A binder at this site has to cover greasy helical surfaces while also satisfying the charged side chains and exposed loop backbone around them. Burying nonpolar groups tends to help, but burying a polar group without a partner carries a cost. The target is a tyrosine-type recombinase/integrase from Clostridium, possibly a single domain of it, and the binder is a 73-residue miniprotein with three helices.

Target sequence: MENNVLYTENLINLLRNLNEDEIEKLLKEIKSKDFTENLAPVKRKKASKSTRPLEKKEFEQIIKLISQGFEYEANNKKRKFRSNPPLAFILTLQATLGLRISDVIELKVSHFMKDKIELYEKKTNKLQYKKIAKNISDMVFNYALEQGLKKSDKLINVKIRNIQQQLKIVTTYLGLNNISTHSFRKMYAVHVYEETQGDIELLKELLNHSSIAVTQKYIRVNQDKIDEVSESIDFTYAFKNII

Starting binder sequence: ESDAEIDERVQKELNETPKEIIKAIATGDKKIIRRVLKRALPILEELLSEAKDDFINVQIFLLIREIKKILAN

Predicted structure:
């Protein structure tokens, strides 16, 4: 019974978004009745597939393949995915910062010159901050040096469509379904949820905001909880270890 | 069908599966719990592929992960 309670506690934390009054009502009803399960297999047409979060192992596989290159088959022809360290950098940066790809492509070298990122939100014209790990700043600095970028230059000089097309080649090769650039942001959100001891409201706010500015506003309100998590978020190991 | 209409349907179906899981847990019977979790998993995987709202999608993903952890033990 106690081992079931430990697993149940974790599951219940995920279910808290459901109506808590209804959950309590169900628990009372079950105590007075024999169990009768009411699940049936569901078969239905799928319309379109939705993007899912990446698992950390999937992220590592993707970064490795992009960094090293690989051979694959398309249209009954052998093809080569050439080593693409800039793409590995872009996707690692997205996963570590938890940004939408449209915000990642707007990042400049100057945004990483301090231990916090100062960004304009185009819609509100407000400065925003995010505390970052030193390893992220080091990765960005080394990349900027390799690419000959000045502090006023954007880090990313590749169009979003190209990033998405290249990612599709990699995920197809790995047999991974329902992955896009947005999967990297969702992986970040899952990681924050895990590191904040299951803070479902923070997860909701991270995912429902469309820009870094709105996300950072929410994080500041919960500053003590988030500062430690933000410093612990570092997916750069996948990029550094392979390149 | 709009993304909002899809998510309304997904949320409605998502409400039923967690209720059955809670009922199974309340029995305290490991065999019943594991059976219900195994039957819930394919249902949740279908909902994961359909959900358009990011929060709903990630919630389903996390639920699936917790179920898989339990079943792996």
């Amino acid at each position: 019974m106690e081992n079931n309670v430990l697993y149940t506690e974790n599951l219940i934390n995920l279910l808290r978004n459901l109506n808590e009054d209804e959950i309590e009502k169900l628990l009372k009803e079950i105590k007075s009745k024999d169990f009768t399960e009411n699940l049936a297999p569901v078969k239905r047409k799928k319309a379109s597939k939705s993007t899912r979060p990446l698992e950390k192992k999937e992220f590592e596989q993707i970064i490795k393949l992009i960094s090293q290159g690989f051979e694959y088959e398309a249209n009954n022809k052998k093809r080569k995915f050439r080593s693409n360290p800039p793409l590995a950098f872009i996707l690692t940066l997205q996963a570590t910062l938890g940004l939408r790809i449209s915000d990642v492509i707007e990042l400049k070298v100057s945004h990483f010159m301090k231990d916090k990122i100062e960004l304009y939100e185009k819609k509100t014209n407000k400065l925003q901050y995010k505390k970052i790990a030193k390893n992220i700043s080091d990765m960005v600095f080394n990349y900027a040096l390799e690419q000959g970028l000045k502090k006023s230059d954007k880090l990313i000089n590749v169009k979003i469509r190209n990033i998405q097309q290249q990612l599709k080649i990699v995920t197809t090769y790995l047999g991974l379904n329902n992955i896009s650039t947005h999967s990297f942001r969702k992986m970040y959100a899952v990681h924050v949820y895990e590191e904040t001891q299951g803070d479902i409201e923070l997860l909701k706010e991270l995912l429902n905001h469309s820009s870094i500015a709105v996300t950072q506003k929410y994080i500041r309100v919960n500053q003590d909880k988030i500062d430690e998590v933000s410093e612990s978020i570092d997916f750069t190991y996948a990029f550094k270890n392979i390149i | 069908e709009s993304d909002a209409e899809i998510d309304e349907r997904v949320q409605k179906e998502l409400n039923e599966t967690p209720k059955e899981i809670i009922k199974a847990i309340a029995t305290g019977d490991k065999k019943i719990i594991r059976r219900v979790l195994k039957r819930a998993l394919p249902i949740l995987e279908e909902l994961l592929s359909e959900a358009k709202d990011d929060f709903i999608n990630v919630q389903i993903f996390l639920l699936i992960r917790e179920i898989k952890k339990i079943l792996a033990n």

All structures and binding outcomes here are predictions from a model, not measurements. Every substitution is in the binder, and each variant is compared with the incumbent, the best design so far.

## Variant 1

How does the starting design respond to A24Y, R39H, L47D and N57V?

The variant is far inferior by the score. No reliable pose emerges, so only the old contacts offer clues. Binder N57, in helix 3, hydrogen-bonds to target K186 and the backbone of T51, which a valine side chain cannot do. Binder A24 lies against target F35, where tyrosine may crowd, and binder R39 reaches the backbone of target L39. Any of these changes could contribute, and the start remains the incumbent.

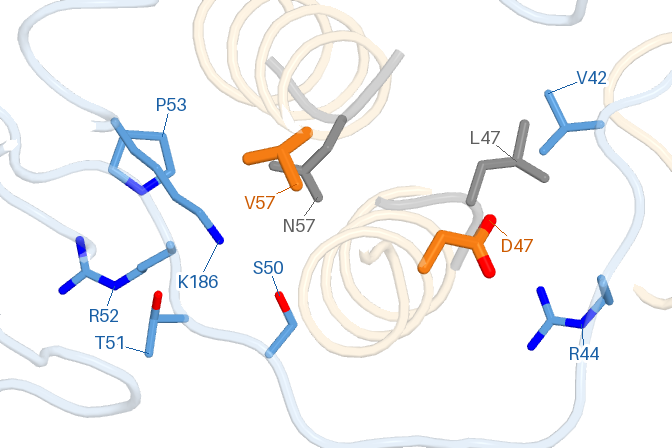
N57V and L47D near target T51, K186 and R44, with old side chains gray, new ones orange and target residues blue. The close-ups each come from a single predicted structure, whose polar contacts are dashed; the discussion ignores those that don't recur across predictions.

## Variant 2

What follows from I25Q, G28I, R39V and V58L?

By the score this is much inferior, and the model cannot place it with confidence. Binder V58 sits among target K186, L203 and L207, where a longer leucine might not fit. R39V removes a hydrogen-bond donor, and G28I may strain a binder loop. These explanations cannot be separated, and none of the substitutions is kept.

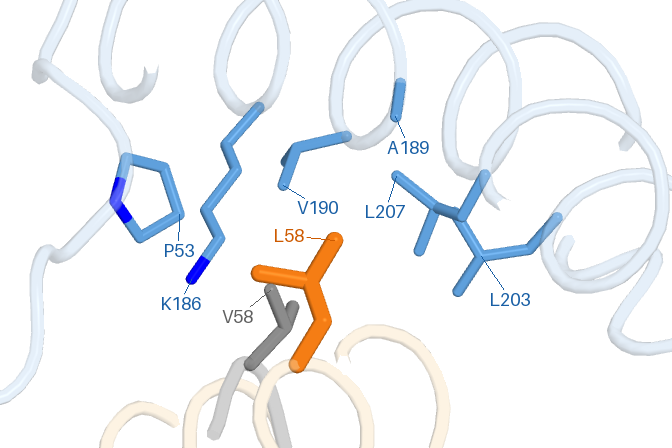
V58L among target K186, V190, L203 and L207.

## Variant 3

Where do E20R, I21K and A24D in helix 1, together with E50A, leave the design?

They leave it inferior by the score. Binder E20 had hydrogen-bonded to the backbone of target N38, while binder I21 and A24 rested on target L11 and F35. None of the three replacements finds a lasting partner, and binder A50 loses the backbone bond to target S50. The pose moves, plausibly because charges suit those nonpolar contacts poorly. The incumbent stays.

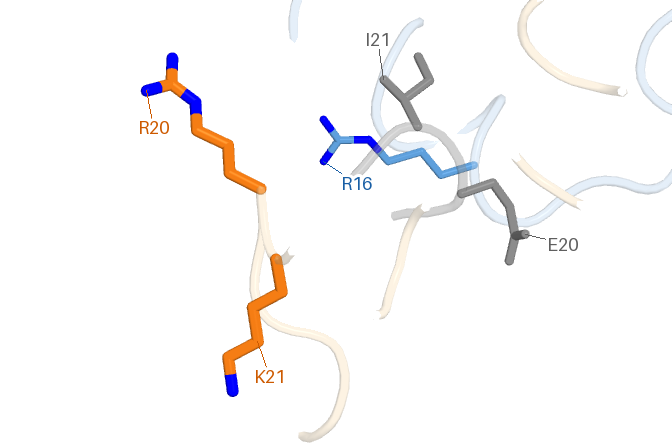
E20R and I21K with target R16, the old binder laid onto the new pose.

## Variant 4

What happens with I22S, S49T, E50D and F55L?

The result is inferior by a wide margin in the score. Binder S22 only grazes target L15, I23 and L27, against which isoleucine had packed. At the end of helix 2, binder T49 and D50 no longer make the backbone hydrogen bonds to target S50. Binder L55 keeps target L203 and K204 and adds L207 and H209, but gives up I200. With three regions disturbed, no single cause stands out, and the variant is dropped.

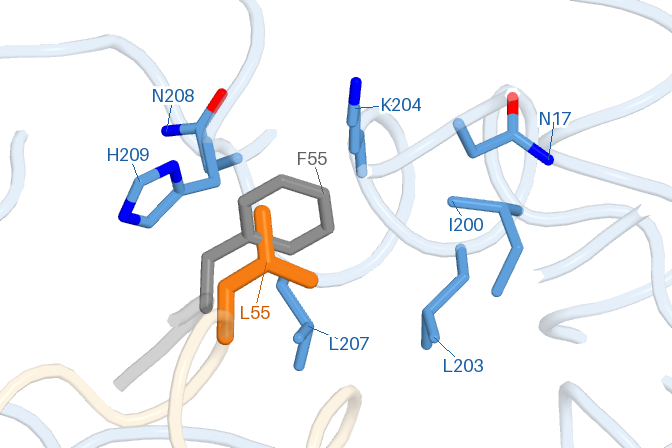
F55L beside target I200, L203, K204, L207 and H209.

## Variant 5

How does the binder fare with A51V and D53G in the loop before helix 3, plus F61L?

It is far inferior by the score. Binder F61 had spanned target P53, E55 and V190, whereas the smaller leucine reaches only P53. Binder V51 meets target V42 in place of the backbone bond to S50, and glycine may loosen the loop. The shifted pose adds a salt bridge from binder D7 to target R44, which apparently does not compensate. The incumbent holds.

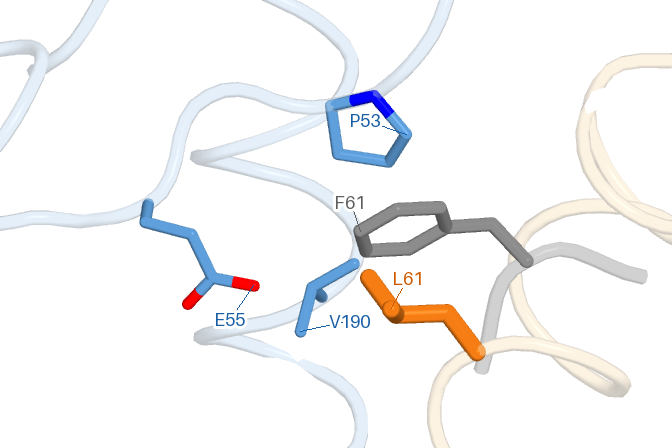
F61L facing target P53, E55 and V190.

## Variant 6

Each of K19H, A26V, F55I and L63F brings in a ring or a branched side chain; what is their joint effect?

The score rates the variant greatly inferior, with no dependable pose. Histidine is a poor replacement for binder K19 in its salt bridge with target E22. The other three alter close fits: binder A26 against target I30, F55 against I200 and L203, and L63 against L11 and L15. Shape may matter here as much as greasiness. Nothing is carried forward.

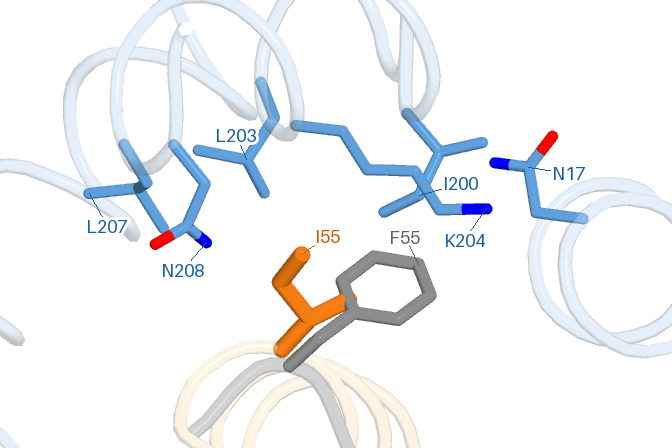
F55I near target I200, L203 and K204.

## Variant 7

What comes of the chemically modest set K19H, I32V, L48I and F55L?

This too is much inferior by the score, and its placement is uncertain. I32V trims a side chain that touches target F35, while binder L48 had hardly met the target. Changes at binder positions 19 and 55 recur from the previous variant, which makes both suspects without isolating either. The start is retained.

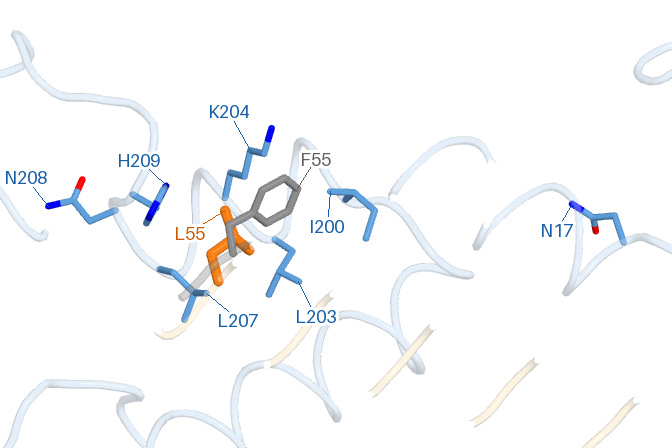
F55L alongside target I200, L203, K204 and L207.

## Variant 8

How do the polar exchanges S49H, K52H and N57E compare with the incumbent?

They are far inferior by the score. Binder E57 does form a salt bridge with target K186, but loses asparagine's bond to the backbone of T51, since a carboxylate cannot donate a hydrogen bond. Binder H49 and A51 lose their backbone bonds to target S50, H52 lets go of target S48, and binder D54 no longer bonds to target H182. One new charge pair seems a poor trade for this network, and the set is discarded.

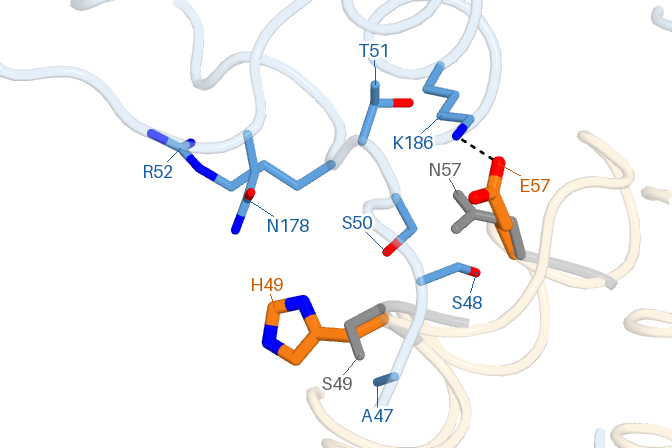
S49H and N57E near target S48, S50, T51 and K186.

## Variant 9

What do I25Q, L62E and I70G do?

They make the design markedly inferior by the score, leaving no trustworthy pose. Binder L62 nestles among target L14, V190 and Y193, so glutamate would put a charge in nonpolar surroundings, close to target E194. That is a likely cause, although glycine could also weaken helix 3. Binder I25 and I70 had only brushed the target. The incumbent is unchanged.

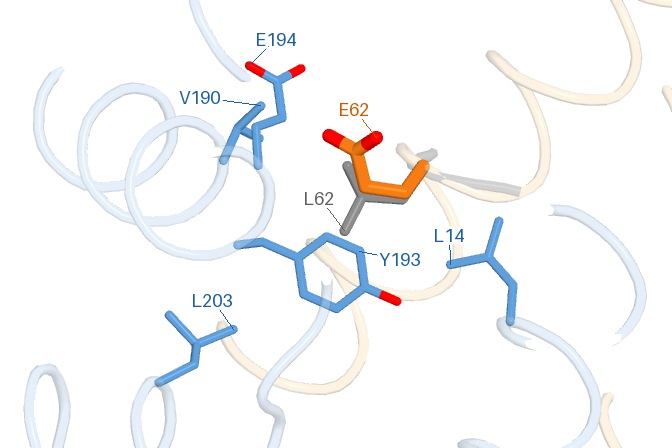
L62E among target L14, V190, Y193 and E194.

## Variant 10

What is the net effect of R35K, I43K, S49E and N73Q?

The variant is about level by the score. Binder E49 keeps the backbone pairing with target S50 and adds a salt bridge to target K49 and a hydrogen bond to N178. Meanwhile, binder position 35 loses its salt bridge with target E37, position 43 leaves target V42, and the pose shifts. Gains and losses may cancel, so the start stays in place.

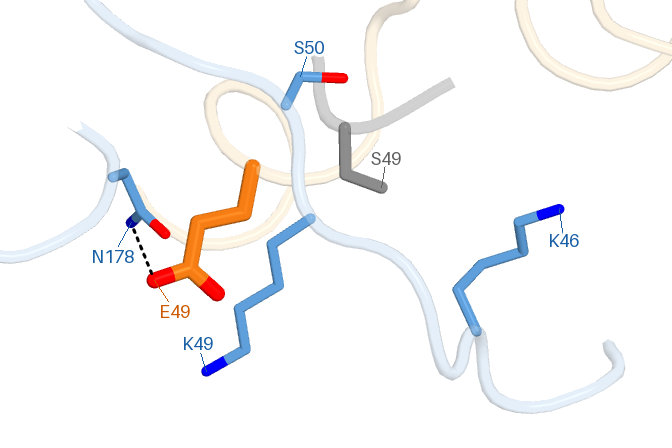
S49E with target K46, K49, S50 and N178.

## Variant 11

Where do P18E, L47V, K52R and E66V land?

They land roughly even with the incumbent by the score. Binder position 18 trades target L15 for Y7, T8 and L11, hydrogen-bonding to T8, while binder V66 picks up target L15 and R16. Binder R52 preserves the bond to the backbone of target S48 and adds one to S50, so a long basic side chain appears acceptable there. Contacts with target L27 and I30 are lost elsewhere, and the variant is not adopted.

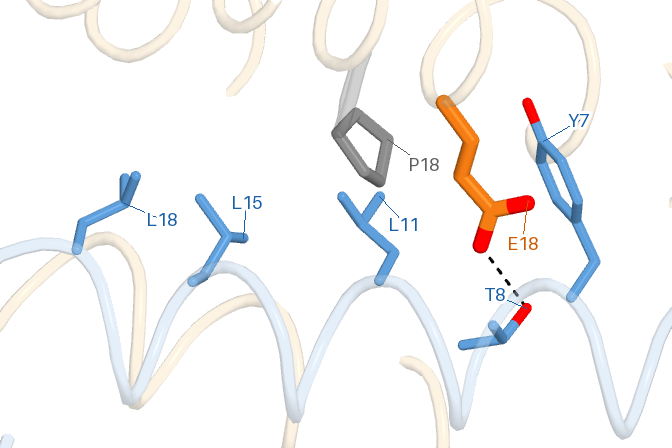
P18E near target Y7, T8, L11 and L15.

## Variant 12

How does the design take E13A, D54K and N57K?

By the score it becomes far inferior, and no convincing complex is predicted. Binder D54 hydrogen-bonds to target H182 and pairs with K186, which binder N57 also engages. Lysines at both positions would set positive charges against a basic patch. Since binder E13 has no regular target partner, repulsion is the more natural inference. The incumbent stands.

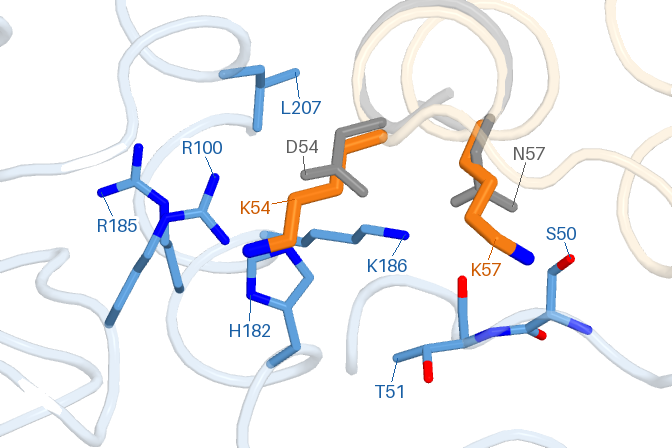
D54K and N57K near target H182, R185 and K186, the variant laid onto the earlier design's pose.

## Variant 13

What results from K19E, R35A and F55N?

The variant is inferior by the score. Binder position 19 loses its salt bridge with target E22 and now lies near the like-charged target E20. Binder A35 cannot pair with target E37, though that bridge was also lost in a variant that held level. In the shifted pose, binder N55 hydrogen-bonds to target N208 but abandons I200 and L203, suggesting that a polar bond does not replace the ring's packing. These changes are set aside.

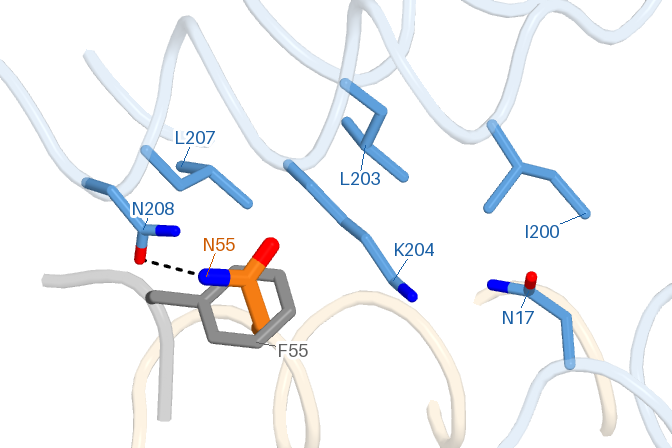
F55N beside target I200, L203, K204, L207 and N208.

## Variant 14

How does the combination of Q11L, I21L and S49E perform?

It is superior by the score and becomes the incumbent. Binder E49 again engages target K49 and N178 while holding the backbone of S50, this time with binder R35 and I43 left in place. Binder L21 moves from target L11 to L15, and binder L11 has no consistent contact. Glutamate's fit to the lysine-bearing loop is an attractive explanation, but it is never tested alone. All three substitutions carry forward.

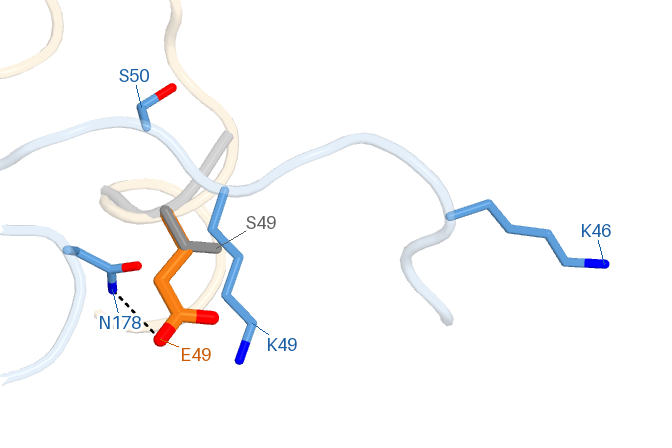
S49E next to target K49, S50 and N178.

## Variant 15

What happens when I22K, Q59Y, I70A and N73Q are added to this incumbent?

The variant is superior by the score, and all four are kept. Binder Y59 packs against target L14 and L18 and hydrogen-bonds to the backbone of L14, a good use of a ring bearing a hydroxyl. Binder K22 retains only target L15 from isoleucine's broad hydrophobic contact, while binder A70 and Q73 merely skim the target's N-terminal segment.

The pose rearranges so that binder A4, D7 and E8 meet target D34, I30 and L27, and binder K19 switches from target E22 to E20. This new seating may offset the lost packing, but the contacts do not show which substitution drives the gain.

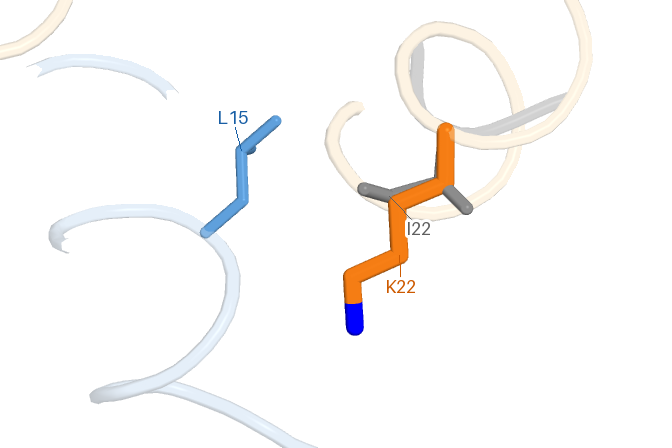
I22K with target L15, the old binder laid onto the new pose.

## What the target asks of a binder

Variant 15 is the best design overall, superior to the start by the score and with a confidently predicted interface. It carries Q11L, I21L, I22K, S49E, Q59Y, I70A and N73Q.

Final binder sequence: ESDAEIDERVLKELNETPKELKKAIATGDKKIIRRVLKRALPILEELLEEAKDDFINVYIFLLIREIKKALAQ

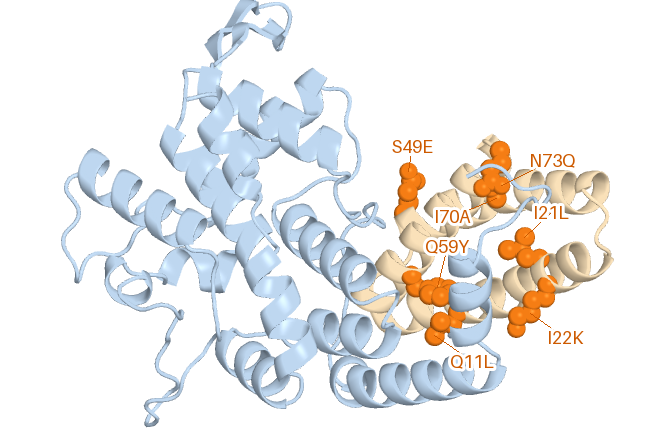
The whole final complex, with the target pale blue, the binder pale orange and side chains that differ from the start as orange spheres.

Because substitutions always came in groups, preferences at single positions are inferences. The predictions favor a hydrophobic face on binder helix 3: aromatic F55 against target I200 and L203, compact V58 against L203 and L207, F61 across P53 and V190, and L62 among L14, V190 and Y193. Binder Y59 extends this face toward target L18.

Beside it, they favor a precise polar network. Acidic binder D54 meets target H182 and K186, and the amide of N57 links T51 and K186. The backbone of binder residues 49 to 51 holds target S50, with glutamate at 49 for target K49 and N178, and lysine or arginine at 52 for the backbone of S48.

Helix 1 appears freer to reseat, though the better designs keep a nonpolar residue at binder position 21 and lysine at 19 near a target glutamate. The predictions argue against positive charge at 54 and 57, a buried acid at 62, smaller side chains at 55 and 61, and changes that break the backbone pairing with target S50.